# Editing a minibinder against a histidine phosphatase family protein

The starting design is a 63-residue minibinder that rests a strand and a helix against a histidine phosphatase family protein from Erysipelotrichaceae.

Target sequence: MITFYIVRHGETLFNQKHLMQGWCDSPLTNQAIENARALGKRLQNIKFEGVYTSSSERAWRSAKYIMEDRHPNDVQLCDELKEINFGIMEGENEFVGRIAKQQHHREYGWVDEGGENMDMIRARVYRILKEIAEKHQNGNVLIVTHGVVMMSLLDDLKSGYMEAQGPGFHINNLAIMKISYEAEQFKIIKVNG

Starting binder: MKFRRKNPLGPGKNVYEIFQDENGEVRAKLIEDNSSDPAEALRAKAKAKRIAAILAQLVKEQE

The predicted pose of the binder on its target:
């Protein structure tokens, strides 16, 4: 059994200004760096068999600070862990983008804008998580990725959970979602742990 | 705070590198031209310039 500790990257400048940030990127805030270090201390007694991140700088830098007292240079970058691509909406205000596009916050489709939809990101994320789980077989793995990625897994693996939380549900920066992989099945262990 | 980021922008997937140079100035440089027509190239360039300008302002606000 593999236990994935799946973490949303720390707060960025675009997060502070509520700008759409998929494949575009912005720096971590100074507070996010300190919060990543604090998370690293909270996780210090967990042995990780590996550390895998989105190739976006905000994600691998978050992982570097989380692991700075251990093995910060052993972080492995995975393009498959990148955020949803918003296409031409990258950099636009999140509220405007949401109103223009959404009947339901759970279903994102940015293909007409040159980006991705939820099915596309879920497929690439499951593929890489399965590959990682099969490589390590047992133990804990740290994953640093993005909010829409984590919501896509949550919606698929725990149907109805986000609806029960209400329309304001989101995954906070540096929040942890725990997922097990065993017998070729993914299961949510804990949300926001 | 120095950063360097690849940003695939627009339908043609032109890739701009957006980075803070040694003087702290935020710049955008086209590193992959995947445009199929001039209108796609123009949209990608305009978006890259806009993102770079937003980042330049946000970096300055953190000082």
């Amino acid at each position: 059994m593999i236990t994935f500790y799946i973490v949303r990257h720390g707060e960025t400048l675009f997060n502070q200004k509520h700008l759409m940030q998929g494949w575009c990127d912005s720096p971590l805030t100074n507070q996010a760096i300190e919060n990543a270090r604090a998370l690293g201390k909270r996780l210090q007694n967990i042995k990780f068999e590996g550390v895998y991140t989105s190739s976006s700088e905000r994600a691998w830098r978050s992982a570097k600070y989380i692991m700075e007292d251990r093995h910060p240079n052993d972080v492995q970058l995975c393009d498959e862990l990148k955020e949803i691509n918003f296409g031409i909406m990258e950099g636009e205000n999140e509220f405007v983008g949401r109103i223009a596009k959404q009947q339901h916050h759970r279903e994102y489709g940015w293909v007409d804008e040159g980006g991705e939809n939820m099915d596309m990101i879920r497929a690439r994320v499951y593929r890489i998580l399965k590959e990682i789980a099969e490589k390590h077989q047992n133990g804990n793995v740290l994953i640093v990725t993005h909010g829409v990625v984590m919501m896509s897994l949550l919606d698929d693996l725990k149907s109805g959970y986000m609806e029960a939380q209400g329309p304001g549900f989101h995954i906070n920066n540096l929040a942890i979602m725990k997922i097990s992989y065993e017998a070729e099945q993914f299961k949510i262990i804990k949300v926001n742990g | 705070m120095k950063f360097r980021r690849k940003n695939p922008l627009g339908p043609g997937k032109n890739v701009y590198e957006i980075f803070q140079d040694e003087n702290g100035e935020v710049r955008a440089k086209l590193i992959e031209d995947n445009s199929s027509d001039p209108a796609e190239a123009l949209r990608a360039k305009a978006k890259a310039k806009r993102i770079a300008a937003i980042l330049a302002q946000l970096v300055k606000e953190q000082e």

The binder's first strand follows the target loop from Trp23 to Pro27. Its helix lays hydrophobic side chains against target Leu13 and Phe14 and offers positive charges to target Glu92. All structures and binding effects here are computed, and none has been tested by experiment.

## Step 1: Arginine 5 to lysine, leucine 55 to glutamine

What happens with a shorter cation and a more polar helix?

Result: The variant is predicted to bind worse than the start, which remains the incumbent, or best design so far. Originally, Arg5 forms salt bridges with target Asp25 and Glu57, and Leu55 lies against target Phe14 and Ser26. The variant cannot be placed reliably, and neither edit can be blamed alone.

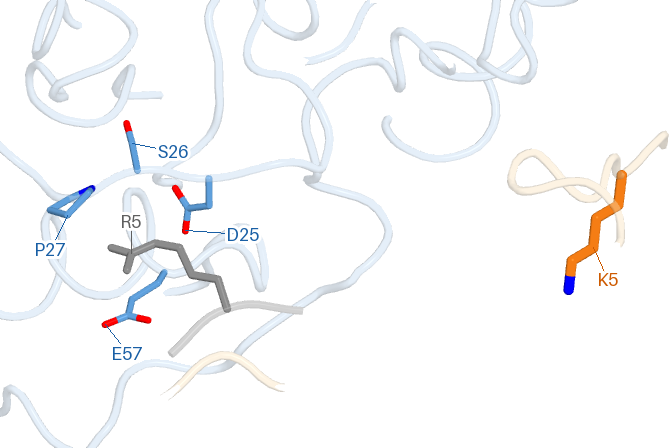
Arginine 5 (gray) to lysine (orange), overlaid on the earlier pose, with target Asp25, Pro27 and Glu57 (blue). Here and below, any dashes link polar atoms that lie close in one sampled model; the discussion ignores those that don't recur across predictions.

## Step 2: Asparagine 7 to valine

How does a small hydrophobic side chain compare with an amide?

Result: Valine scores above the incumbent and is carried forward. Asn7 touches target Cys24 and hydrogen-bonds to the Asp25 backbone; Val7 gives up that bond but meets both Trp23 and Cys24, suggesting that this patch rewards nonpolar contact. Binder Leu9, Pro11 and Lys13 also gain contacts, while Arg5 leaves target Pro27.

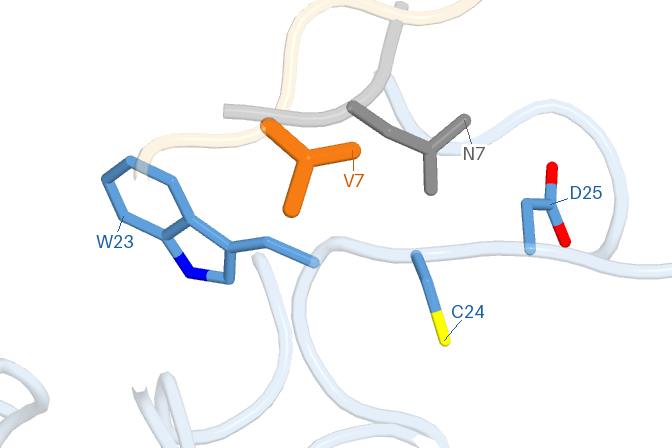
Asparagine 7 to valine, with target Trp23, Cys24 and Asp25.

## Step 3: Arginine 5 to glutamate, leucine 58 to glutamate

How does the target respond to added negative charge?

Result: Predicted binding is far worse, with no dependable placement. Arg5 pairs with target Asp25 and Glu57, which would probably repel glutamate. Leu58 nestles against target Leu13, Phe14 and Lys17, where a charge may be costly to bury.

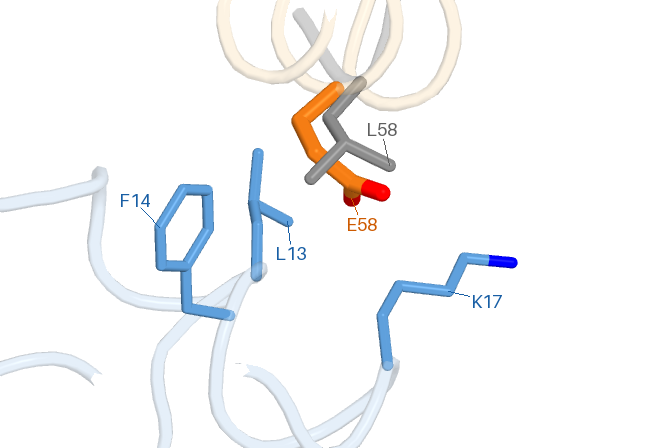
Leucine 58 to glutamate, overlaid on the earlier pose, with target Leu13, Phe14 and Lys17.

## Step 4: Proline 11 to leucine, leucine 55 to isoleucine

What follows when both positions stay nonpolar but change shape?

Result: The pair scores far below the incumbent. Pro11 ordinarily touches target Glu113, and Leu55 meets target Phe14 and Ser26, but the variant's position is uncertain. Losing proline may loosen the loop, or isoleucine's branch near the backbone may fit the helix poorly.

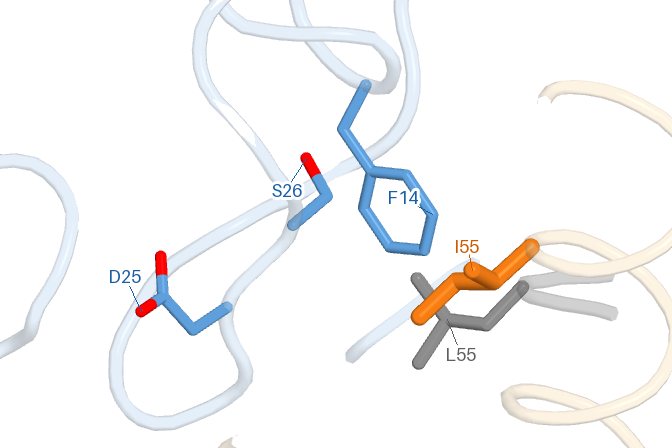
Leucine 55 to isoleucine, with target Phe14, Asp25 and Ser26.

## Step 5: Phenylalanine 3 to glutamate

What does an acid do in place of this ring?

Result: The design is predicted to bind far worse. Phe3 only grazes target Glu57, so lost contact hardly explains the drop. Repulsion from that glutamate is plausible, though there is no trustworthy pose to confirm it.

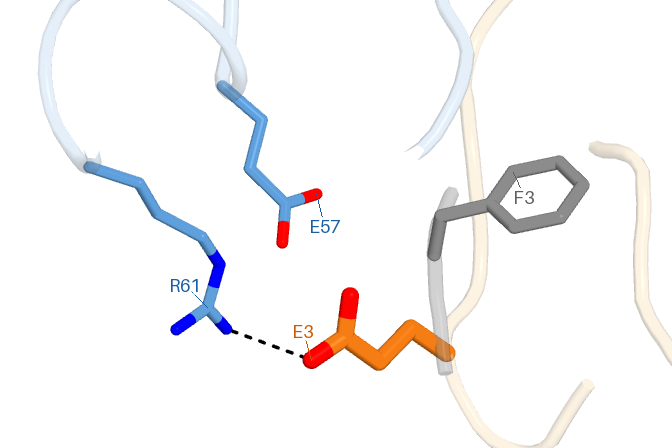
Phenylalanine 3 to glutamate, with target Glu57 and Arg61.

## Step 6: Lysine 47 to tyrosine

How does an aromatic residue fare at this helix position?

Result: Tyrosine scores far below lysine and leaves the binding arrangement unresolved. Lys47 hydrogen-bonds to the backbone of target Ile88 and Glu90 and forms a salt bridge with Glu92. A bulky, neutral ring probably cannot reproduce that network.

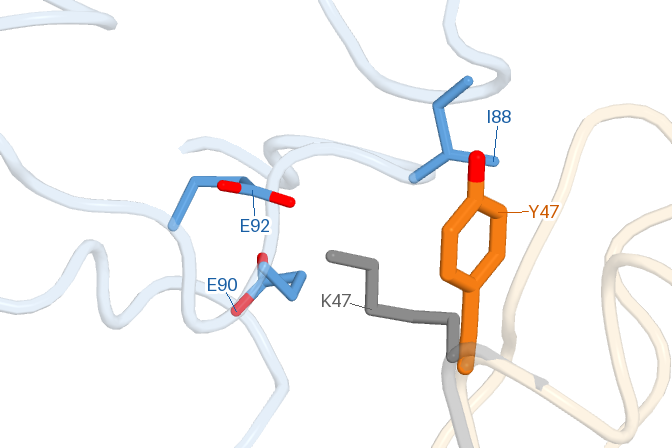
Lysine 47 to tyrosine, with target Ile88, Glu90 and Glu92.

## Step 7: Alanine 44 to valine, leucine 58 to methionine

What comes of two hydrophobic swaps along the helix?

Result: Together they score far below the incumbent, without a convincing fit. Ala44 just brushes target Ile88, while Leu58 sits against target Leu13, Phe14 and Lys17. Valine's lower helix propensity or methionine's flexibility could be responsible.

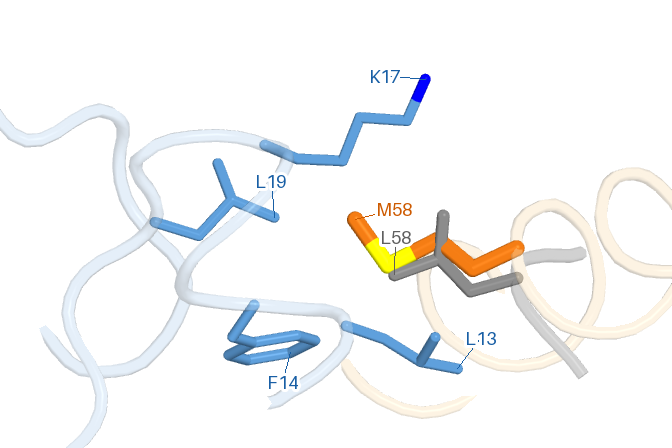
Leucine 58 to methionine, with target Leu13, Phe14, Lys17 and Leu19.

## Step 8: Isoleucine 54 to glutamate, glutamine 62 to asparagine

How do a new acid and a shorter amide affect the design?

Result: It is predicted to bind far worse, and no clear pose emerges. In the incumbent, Ile54 contacts target Phe14 and Gln62 contacts target Leu13. A charge against the hydrophobic ring seems unfavorable, although the shorter amide may also contribute.

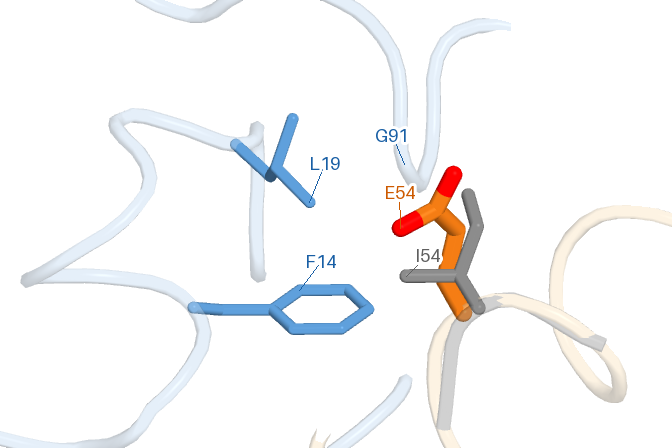
Isoleucine 54 to glutamate, overlaid on the earlier pose, with target Phe14, Leu19 and Gly91.

## Step 9: Leucine 9 to isoleucine, glutamine 62 to arginine

What do altered branching and an extra cation bring?

Result: This variant scores below the incumbent. Ile9 loses leucine's contact with target Glu90, and Arg62 merely skims target Leu13, Leu28 and Thr29, whereas glutamine rests on Leu13. Binder Val7, Pro11 and Lys13 also lose contacts, and Arg5 approaches the like charge of target Arg61.

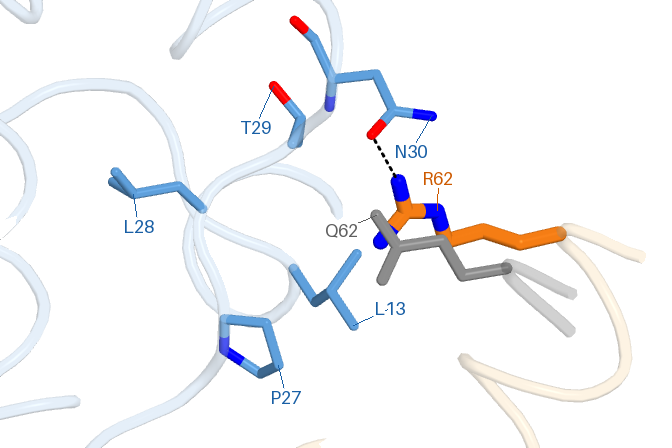
Glutamine 62 to arginine, with target Leu13, Leu28 and Thr29.

## Step 10: Proline 8 to lysine

What changes when a rigid residue becomes long and charged?

Result: Binding is predicted to be worse. Pro8 lies against target Trp23, and proline rings often pair well with aromatic faces. Lysine may forfeit that fit, but its own contacts cannot be assigned with confidence.

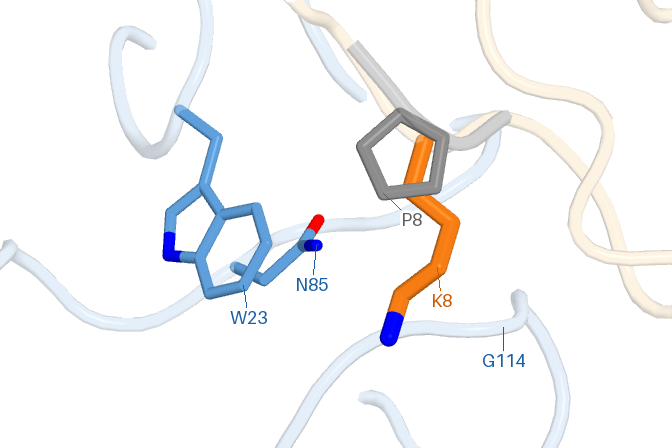
Proline 8 to lysine, with target Trp23, Asn85 and Gly114.

## Step 11: Lysine 2 to tyrosine

How does a ring near the binder's N terminus perform?

Result: It scores below the incumbent. Lys2 makes only glancing contact with target Glu57, and Tyr2 finds no lasting partner. The contacts do little to explain this outcome.

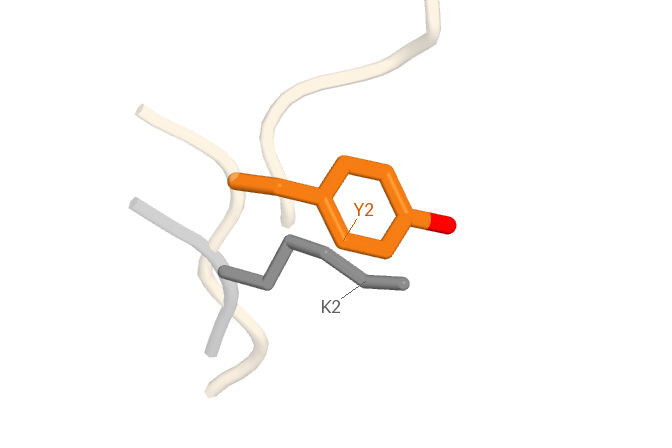
Lysine 2 to tyrosine, with no target residue near enough to draw.

## Step 12: Lysine 13 to isoleucine

What is the effect of a hydrophobic edit on the second strand?

Result: The variant is predicted to bind worse. Lys13 hydrogen-bonds to the backbone of target Gly114, which isoleucine's side chain cannot do, and Ile13 has no steady contact. Elsewhere, binder Val7 loses target Trp23, although binder Ile54 gains target Leu19.

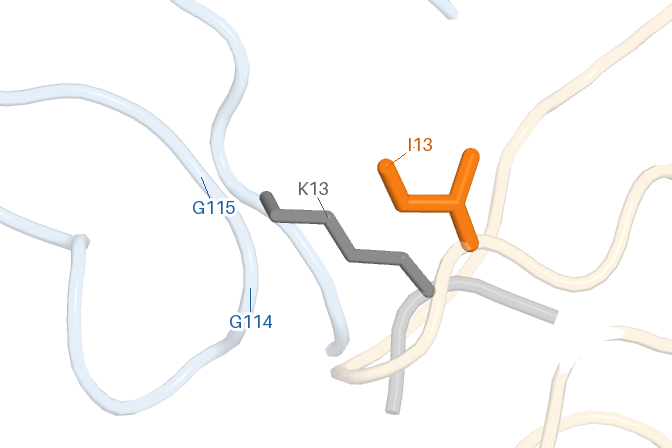
Lysine 13 to isoleucine, with target Gly114 and Gly115.

## Step 13: Methionine 1 to valine, leucine 55 to tyrosine

What happens when one side chain shrinks and another grows?

Result: The combination scores far below the incumbent and has no settled position on the target. Beforehand, Met1 touches target Pro27, and Leu55 meets target Phe14 and Ser26. Tyrosine may fit leucine's site poorly, but its effect is not isolated.

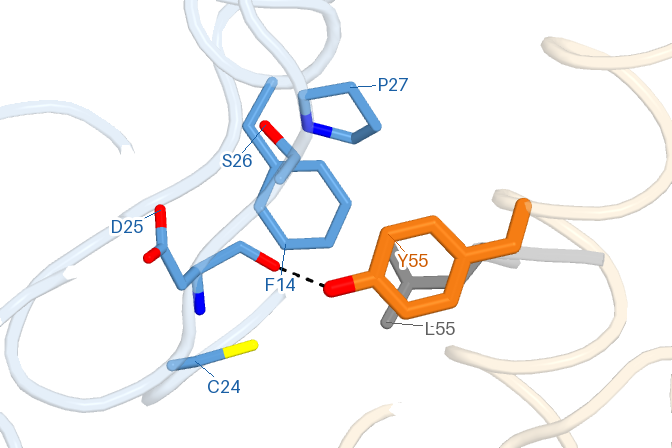
Leucine 55 to tyrosine, with target Phe14 and Cys24 through Pro27.

## Step 14: Arginine 5 to phenylalanine, proline 11 to arginine

How does the design fare with a ring on the strand and a cation in the loop?

Result: It is predicted to bind better, and both edits are kept. Phe5 trades arginine's salt bridges for packing against target Cys24 and Asp25. Arg11 replaces proline's contact with target Glu113 by hydrogen-bonding to the Val111 and Asp112 backbone and touching Gly114. These gains apparently outweigh the losses, which include contacts from binder Leu9 and Lys13, but neither edit earns sole credit.

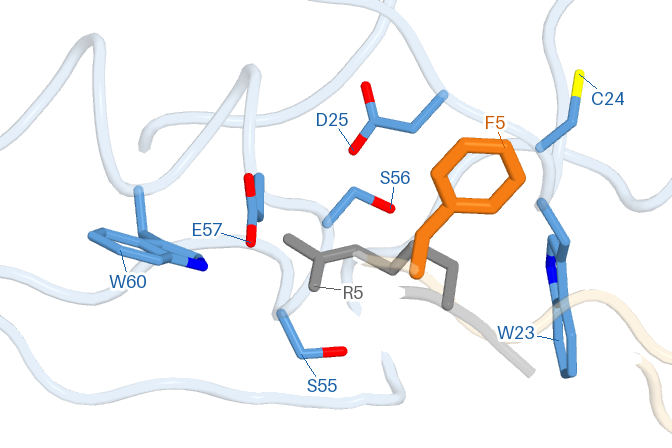
Arginine 5 to phenylalanine, with target residues including Trp23, Cys24, Asp25 and Glu57.

## Step 15: Lysine 2 to glycine, valine 7 to leucine

What follows from removing one side chain and lengthening another?

Result: The pair scores above the incumbent and replaces it. By now Val7 only brushes target Trp23, Cys24 and Glu90, whereas Leu7 sits against them. Position 2 stays marginal, and binder Met1 and Arg11 lose, respectively, contact with target Arg61 and a hydrogen bond to target Asp112. Leucine's reach is a plausible cause, though glycine may contribute.

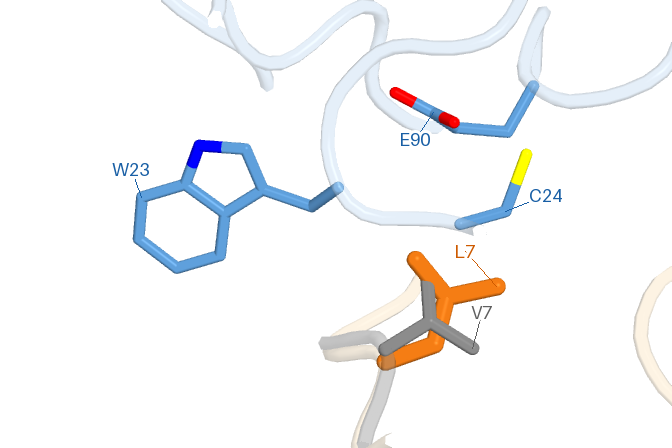
Valine 7 to leucine, with target Trp23, Cys24 and Glu90.

## The resulting design

The best design comes from step 15 and is predicted to bind far better than the start, with a confidently modeled interface. It carries lysine 2 to glycine, arginine 5 to phenylalanine, asparagine 7 to leucine and proline 11 to arginine.

Final binder: MGFRFKLPLGRGKNVYEIFQDENGEVRAKLIEDNSSDPAEALRAKAKAKRIAAILAQLVKEQE

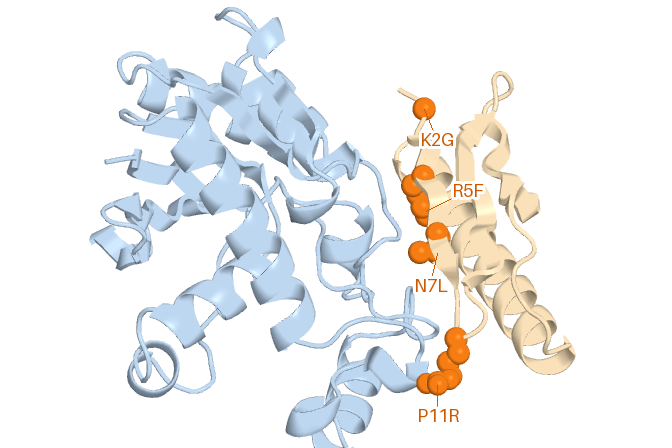
The final complex, with the target pale blue, the binder pale orange and side chains that differ from the start as orange spheres.

## What this target wants from a binder

The predictions favor nonpolar strand residues, Phe5, Leu7 and Pro8, along target Trp23 to Asp25, with binder Phe3 against target Pro27. On the helix, they favor keeping aliphatic Ile54, Leu55 and Leu58 around target Phe14. Every variant altering that trio scores lower, even with conservative swaps, though each also carries a second edit.

Positive side chains suit the target's acidic residues and exposed backbone. Binder Lys47 and Arg50 pair with target Glu92, and in the final model Arg11 forms a salt bridge with target Asp112 while Lys13 again bonds to target Gly114.

The predictions argue against glutamate at binder position 3 and, less directly, at 5, 54 and 58. They also disfavor lysine in place of Pro8, and exchanging Lys47 or Lys13 for an uncharged, more hydrophobic residue.